User: How can a small protein grip a surface made of tryptophan rings, exposed backbone and a few polar side chains? My target is an M15 family metallopeptidase from Eubacteriales, possibly just one domain of it.

Target sequence: MRDITMCHPRLQELASELVKVCAEQGLIIKIGETLRTVAEQDELYAQGRTKPGNIVTNARGSSYSSQHQWGIAFDFFRNDGQGAYNESRNFFGRVGAAGKQIGLGWGGDWKSIVDKPHLYLPDWGSTTAQLRQQYGTPEKFMESWPKPDVTGWERDTQGKYRYRKPDGQYAANEWQLINHHWYLFDADGYMLTGWQKWNGRVVSRDEPGDWYFLDNTAGGPLEGACWHERPGGAGAWEIWNN

Starting minibinder: QIDLIFDLSSGIISIKHNGKTYSAKIDLDDDSDINAKELFKFLKENDVDDLDEGEIFQLLYALVQLAKAVHRRRQQ

Backbone model:
Amino acid sequence: MRDITMCHPRLQELASELVKVCAEQGLIIKIGETLRTVAEQDELYAQGRTKPGNIVTNARGSSYSSQHQWGIAFDFFRNDGQGAYNESRNFFGRVGAAGKQIGLGWGGDWKSIVDKPHLYLPDWGSTTAQLRQQYGTPEKFMESWPKPDVTGWERDTQGKYRYRKPDGQYAANEWQLINHHWYLFDADGYMLTGWQKWNGRVVSRDEPGDWYFLDNTAGGPLEGACWHERPGGAGAWEIWNN
Amino acid sequence: QIDLIFDLSSGIISIKHNGKTYSAKIDLDDDSDINAKELFKFLKENDVDDLDEGEIFQLLYALVQLAKAVHRRRQQ
Repeated sequence: MRDITMCHPRLQELASELVKVCAEQGLIIKIGETLRTVAEQDELYAQGRTKPGNIVTNARGSSYSSQHQWGIAFDFFRNDGQGAYNESRNFFGRVGAAGKQIGLGWGGDWKSIVDKPHLYLPDWGSTTAQLRQQYGTPEKFMESWPKPDVTGWERDTQGKYRYRKPDGQYAANEWQLINHHWYLFDADGYMLTGWQKWNGRVVSRDEPGDWYFLDNTAGGPLEGACWHERPGGAGAWEIWNN
Repeated sequence: QIDLIFDLSSGIISIKHNGKTYSAKIDLDDDSDINAKELFKFLKENDVDDLDEGEIFQLLYALVQLAKAVHRRRQQ
């Protein structure tokens, strides 16, 4: 596919930087192939074996041996009107050099099958061997990628609050410690206020559990924050911090 | 750094900030959400110069609402 947003976040940044740096040098490029599926890799493997054309890869899709399958590589093309694969004036070598200057690896430096349009993240070496050993599958590797920081409070059009955890999931049917205050969220992920009963889940007043008061000052700086009676304090109440 | 305390037995609310304690007694049987006279009296009596008056008003409002919620619950 040709969607760079499907790739490792660092590769996306470097792809944008590469286009800019190349343009400053008069090198006009377009990003081509990015993430490749097992099926797409198998189709490339068939070329020159069971389908017409030149051999372009020695790797089956199920081997996870293409950097494109791991989301750490993209191809580029010449885009100045001279033809996508026109190599005049060392075009691909000059783009490769610019890529290496900003921290990319270049397939033009490879010894077995040279791949001049190919640029990649060199963090795991020049092959997929380290990725395969460390993560096993591209899916497992993608779980390790930096996520956009979506952590925080979200307020809907009705004024109700939800909290996105660092993993991108909404807090739901659980307590969360946020900025030194405890909050409780219902099963639908909404912040609760007022009296709530808890015994490992929010329960009705007729079930066993402990009572908590979540601040109910609408629009106030403490809205939803848990109050508790001090241990041994005989009716002294305070905000629950920790 | 700001501690908010309500003592049910005395009816006293307290705010602790930077080692200083600001306290007021509130009327737990008052049905209003905010007793403006009590909040204004609290600010005057405690010379609250470390906190914005708007900020302290919001904190006092929340503390009074807690105190009344605790009081009402004990009557049930």

Expert: It has to cover the rings while finding partners for any polar groups it buries. Every structure and binding outcome here is a computed prediction, with nothing measured in an assay.

The binder's first strand and following loop form backbone hydrogen bonds with target W237 and G235, while its second helix lies across target W195, W211, F213, W227 and W237. Binder positions run up to 76, so all higher numbers belong to the target. Each variant is compared with the reference, the best design so far.

User: Do F6L and R73M together do anything to binding?

Expert: Yes, they greatly weaken predicted binding. In the reference, F6 rests against target W237 and pairs with its backbone, while R73 lies on W195 and W211. The variant has no reliable placement. Poorer coverage of the tryptophans is a possible cause, but either mutation could be responsible.

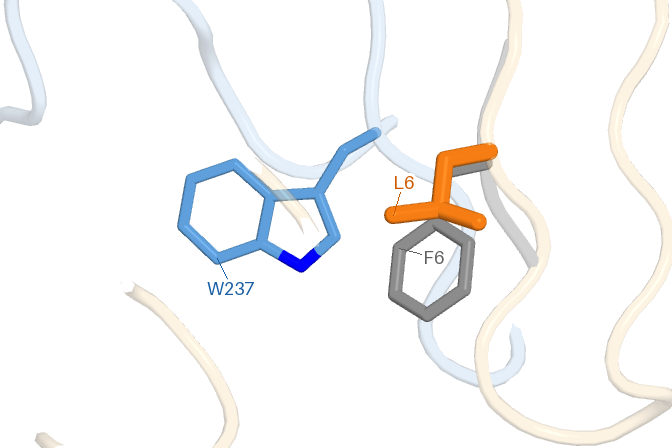
F6L beside target W237, with the old side chain in gray, the new one in orange and target residues in blue. These views use one predicted model apiece and draw its polar contacts as dashes; the text goes by what most predictions agree on, which may be fewer bonds.

User: Describe the change in predicted affinity from V70S.

Expert: It falls steeply. V70 sits against target W195 and W237, and with serine there is no dependable bound structure. A small hydroxyl side chain is probably a poor substitute for a nonpolar one between these rings.

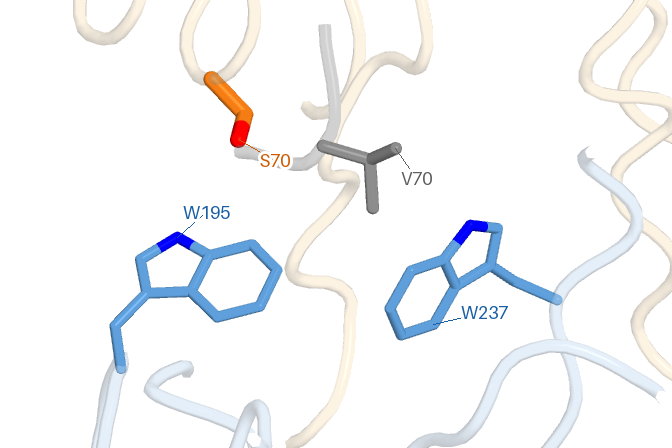
V70S overlaid on the reference pose, near target W195 and W237.

User: If the reference acquires L59G, which way would binding move?

Expert: Far downward, by prediction. L59 touches target L222, and the glycine variant cannot be placed with confidence. Glycine removes that side chain and tends to loosen helices, so both effects may contribute.

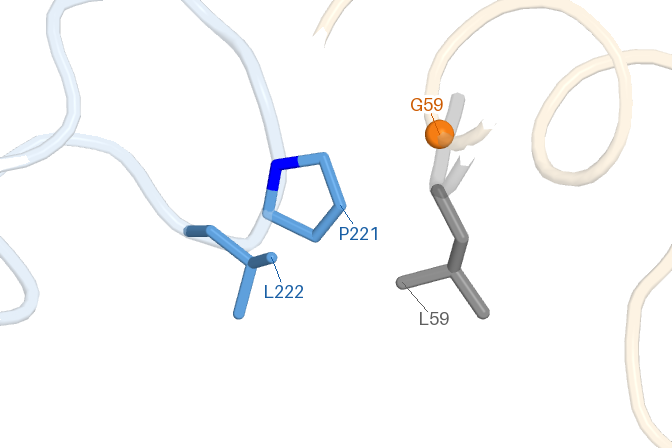
L59G overlaid on the reference pose, near target P221 and L222.

User: Does L8M affect binding at all?

Expert: Yes, it strengthens predicted binding, and this variant becomes the reference. In the binder's loop, methionine keeps both the backbone hydrogen bond and the packing that leucine has with target G235. The contacts do not explain the gain.

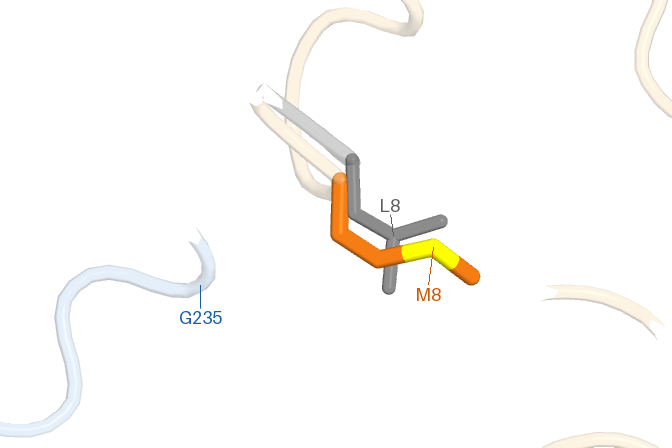
L8M beside target G235.

User: How does predicted affinity change with I5Y and A69Y?

Expert: It drops sharply. I5 only grazes target R230, A236 and W237, whereas A69 sits against F213. No convincing complex emerges. Tyrosine may be too large for the alanine's space, though the two mutations are not separated.

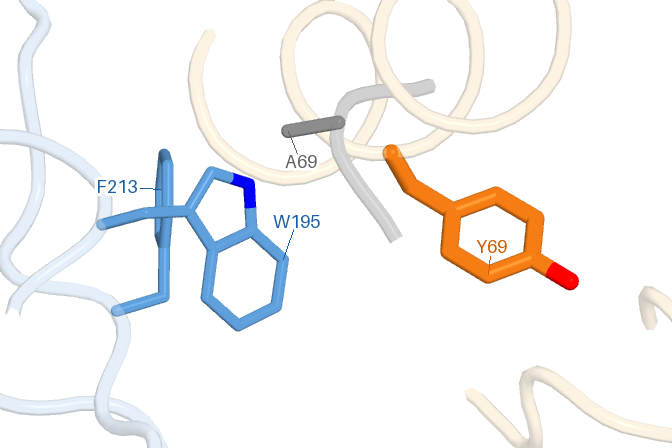
A69Y overlaid on the reference pose, near target W195 and F213.

User: Suppose the reference takes on A62R. Where would binding go?

Expert: A long way down, in the prediction. A62 lightly touches target D215, T217, L222 and W227, and the arginine variant has no trustworthy pose. Although D215 offers an opposite charge, the space probably cannot hold so long a side chain.

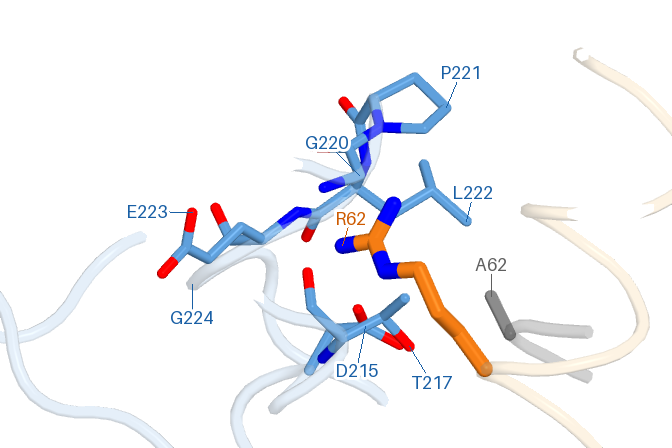
A62R overlaid on the reference pose, near target D215, T217 and L222.

User: Do L4V, I5M and A69N make any difference?

Expert: Yes, predicted binding is much weaker. L4 normally meets target W227 and A69 meets F213, with I5 at the margin. The variant's placement is uncertain. Valine may fall short of its ring, or asparagine may put a polar amide against a nonpolar face.

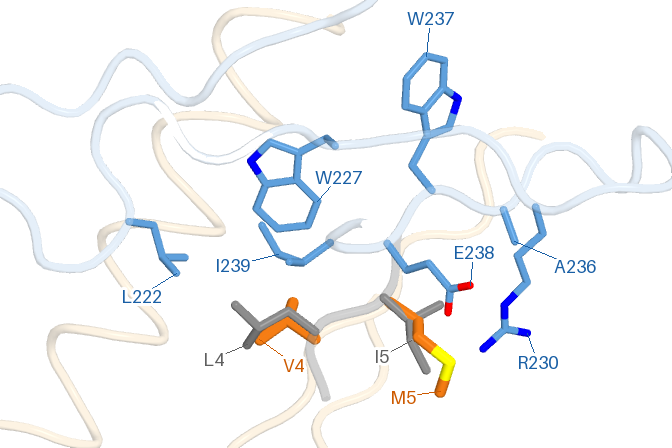
L4V and I5M overlaid on the reference pose, near target W227, R230 and W237.

User: Describe what L4T, Q65D and L66K do to predicted affinity.

Expert: It falls heavily. In the reference, L4 touches target W227, Q65 skims N216 and T217, and L66 nestles among F213, W227 and W237. The variant finds no reliable fit. Burying lysine's charge among those rings is a plausible cost, but the other mutations could contribute.

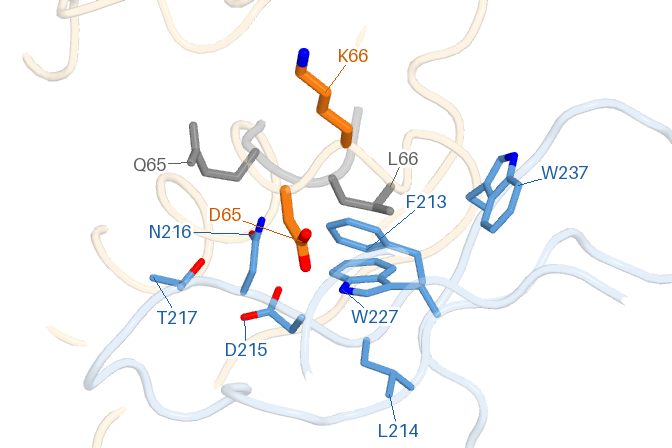
L66K and Q65D overlaid on the reference pose, near target F213, N216, W227 and W237.

User: With F6Y and R73F, which direction would binding take?

Expert: Upward, by prediction, and both join M8 in the reference. Y6 keeps the backbone hydrogen bond and packing with target W237. F73 covers W195 and W211 as arginine does, but no longer puts a positive charge near target R205. That relief may help, although neither mutation is tested alone.

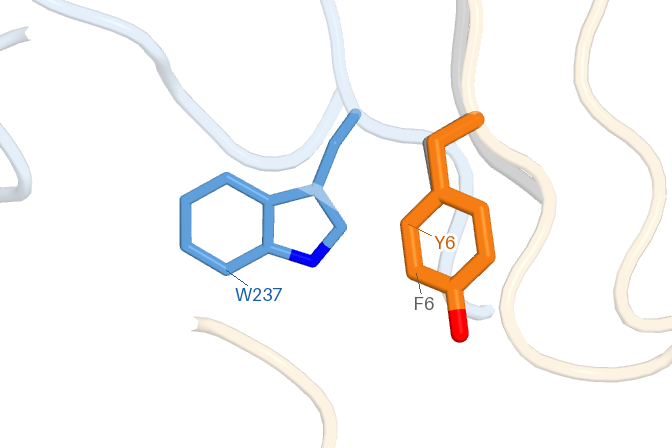
F6Y beside target W237.

User: Do I5H, S9K and R74N do anything to binding?

Expert: Not really, they are predicted to be neutral, so the reference stays. Where I5 and S9 make only glancing contact, H5 now rests on target A236 and K9 on A234. Position 74 has no lasting contact either way. The added packing brings no evident net benefit.

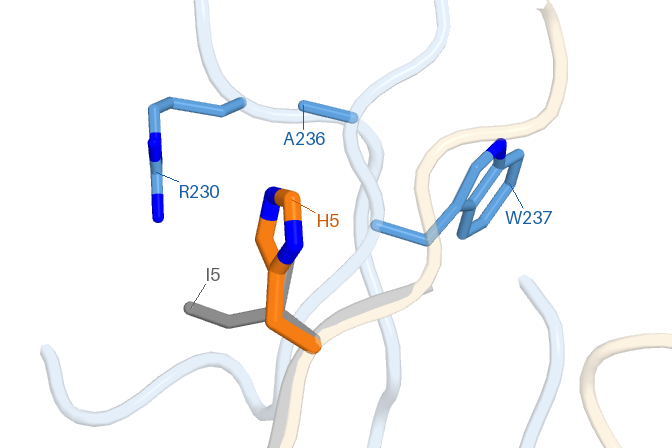
I5H near target R230, A236 and W237.

User: What happens to predicted affinity with L4I, D7M and A69H?

Expert: It falls a long way. L4 and A69 lie against target W227 and F213 respectively, while D7 brushes G235 and A236. The variant has no dependable pose. Altered branching at 4 or extra bulk at 69 might spoil the fit.

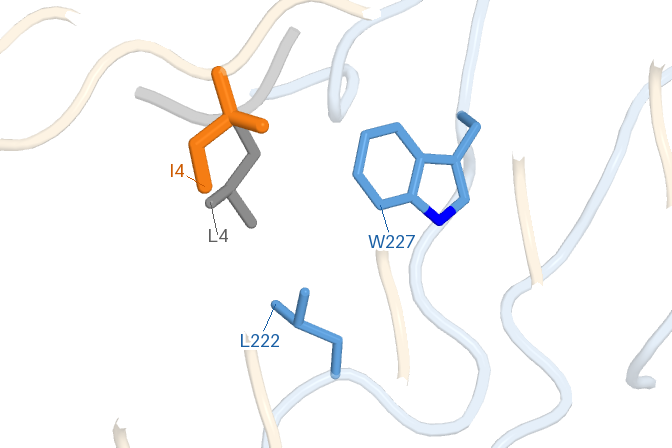
L4I near target L222 and W227.

User: If the reference acquires I5Y, D7E and L63E, which way would binding move?

Expert: Sharply downward, as computed. I5 and D7 are peripheral, but L63 lies on target W227. The variant cannot be placed reliably. A carboxylate against that ring seems the likeliest problem, though it is not isolated.

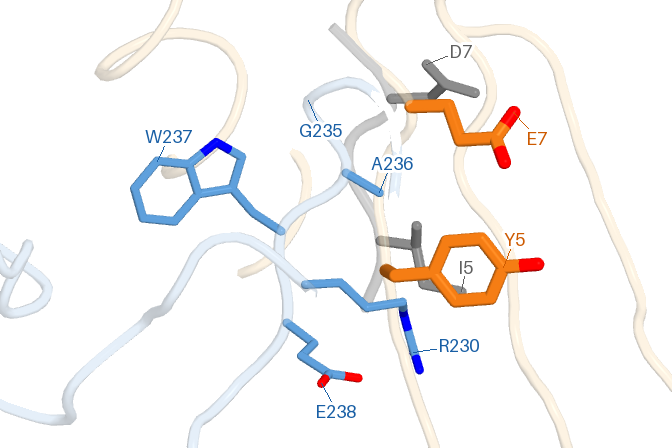
I5Y and D7E near target R230, G235, A236 and W237.

User: Do S9T, A62S and L66Y change binding at all?

Expert: Yes, they weaken predicted binding greatly. Light contacts give way to hydrogen bonds, from T9 to the backbone of target A234 and from S62 to D215 and T217. Y66 touches F213, W227 and W237 just as leucine does, and I5 gains packing on R230. These contacts do not explain the loss, although tyrosine might crowd the aromatic cluster.

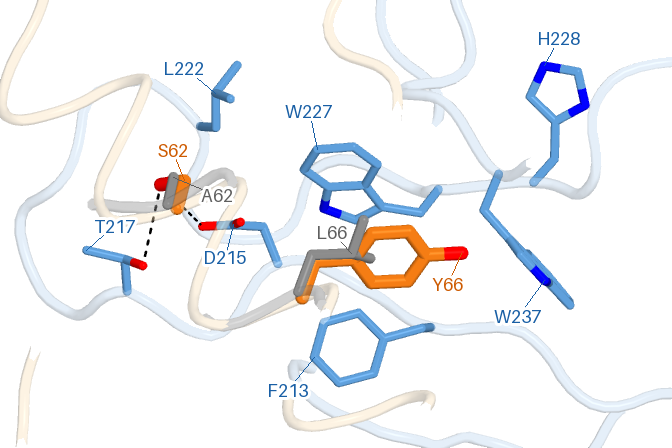
L66Y and A62S near target F213, D215, T217, W227 and W237.

User: Describe the change in predicted affinity from L4Y, Y6K and L66P.

Expert: It plunges. All three original residues touch target rings: L4 at W227, Y6 at W237, and L66 at both of those and F213. No credible complex remains. Proline may disrupt the helix, while the strand mutations could disturb packing independently.

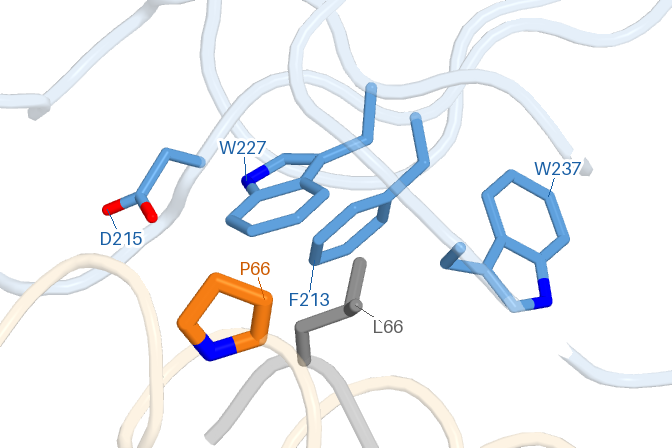
L66P near target F213, W227 and W237.

User: Where would binding go with I5H alone?

Expert: Downward, by prediction. I5 scarcely reaches target R230 and W237, whereas H5 hydrogen-bonds to R230 and E238 and rests against E238. Binder R74 also gains a salt bridge with target E229. The new contacts leave the decline unexplained, though exposed polar bonds often gain little over bonds to water.

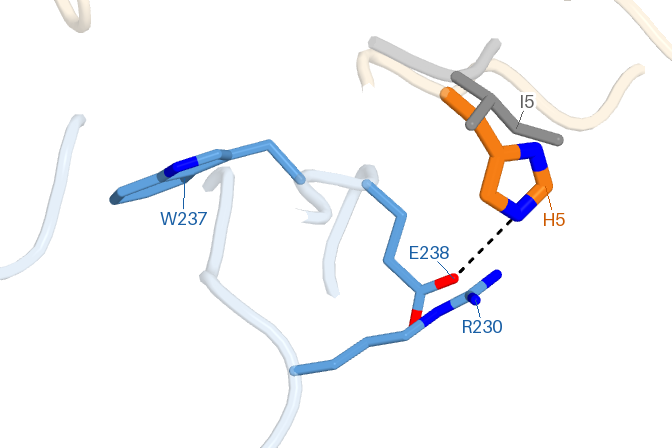
I5H near target R230, W237 and E238.

User: Do Y61Q and V70L have any effect?

Expert: Not really, predicted binding is about the same, and the reference is kept. Q61 largely gives up tyrosine's contact with target T217, while L70 retains valine's contacts with W195 and W237. The backbone of A69 gains a hydrogen bond to W195, but Y6 and L66 lose their packing against W237. Gains and losses may cancel.

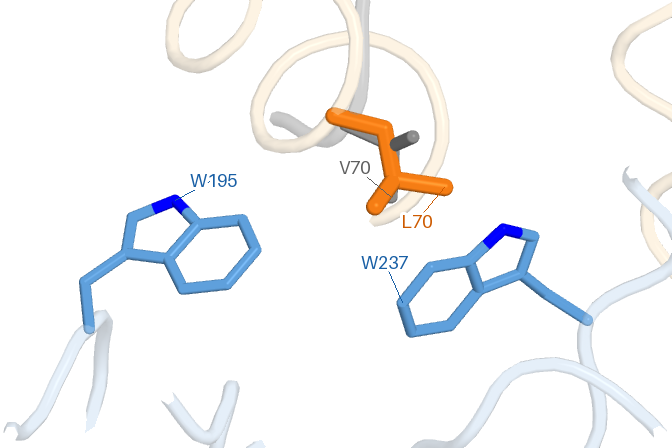
V70L near target W195 and W237.

User: How does predicted affinity respond to D7V, S9K and A62S?

Expert: It rises, and all three enter the reference. S62 turns alanine's faint contacts with target D215 and T217 into hydrogen bonds. Position 7 still only brushes G235 and A236, and K9 loses serine's slight touch on A234. A small hydroxyl suiting that polar spot is an attractive explanation, but it is not isolated, and the same bonds appear in the much poorer variant containing L66Y.

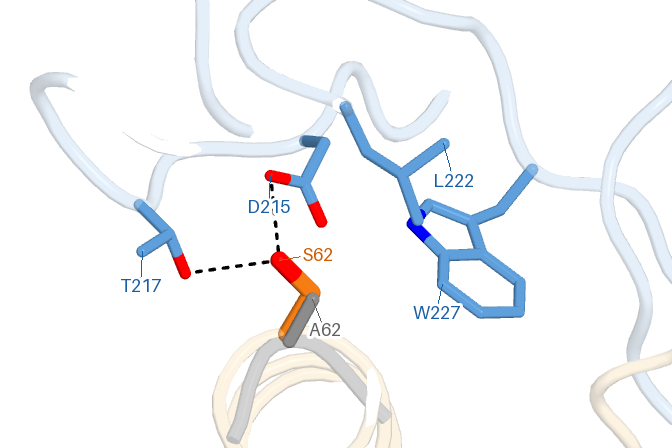
A62S near target D215, T217, L222 and W227.

User: If this reference acquires I5H and L63V, which way would binding move?

Expert: Far downward, in the prediction. H5 again replaces marginal contacts with hydrogen bonds to target R230 and E238 and packing on E238. V63 still touches W227, and L59 gains contact with P221. Since I5H alone costs less in an earlier reference, valine may add a penalty, being shorter than leucine and less suited to a helix.

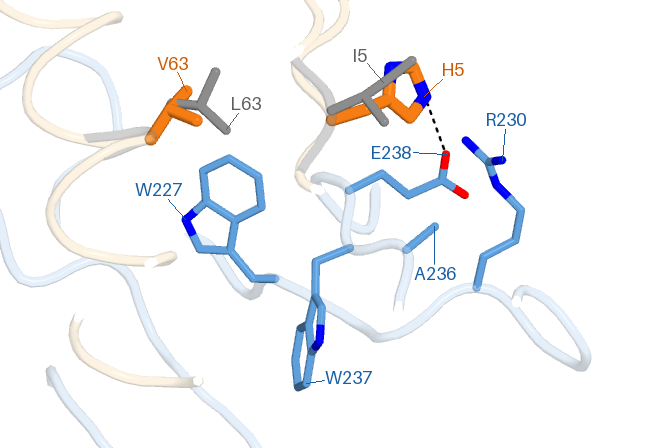
I5H and L63V near target W227, R230 and E238.

User: Which design comes out best, and what does this target want from a binder?

Expert: The best carries L8M, F6Y, R73F, D7V, S9K and A62S. Its predicted binding is far better than that of the starting design, and its interface is modelled with confidence.

Final sequence: QIDLIYVMKSGIISIKHNGKTYSAKIDLDDDSDINAKELFKFLKENDVDDLDEGEIFQLLYSLVQLAKAVHRFRQQ

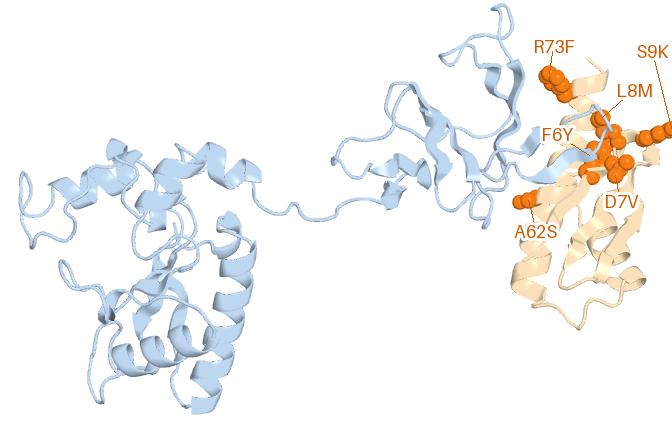
The final complex, with the target in pale blue, the binder in pale orange and side chains that differ from the start as orange spheres.

The predictions favor a closely fitted nonpolar helix face: binder L59 on target L222, L63 on W227, L66 among F213, W227 and W237, and a small A69 on F213. Position 70 suits valine, and perhaps leucine, against W195 and W237. The best design also places an uncharged ring at 73 over W195 and W211, and a small hydrogen-bonding serine at 62 beside D215 and T217, though both arrive alongside other mutations.

Along the binder's strand and loop, they favor leucine at 4 against W227, an aromatic residue at 6 against W237, and methionine at 8, with backbone hydrogen bonds to W237 and G235 preserved.

They argue against glycine at 59, serine at 70, arginine at 62 and histidine alone at 5. Less directly, the combined mutations warn against charge at 63 or 66, tyrosine or proline at 66, and larger residues at 69. Above all, the predictions favor preserving the fit against the target's rings over simply adding polar contacts at the rim.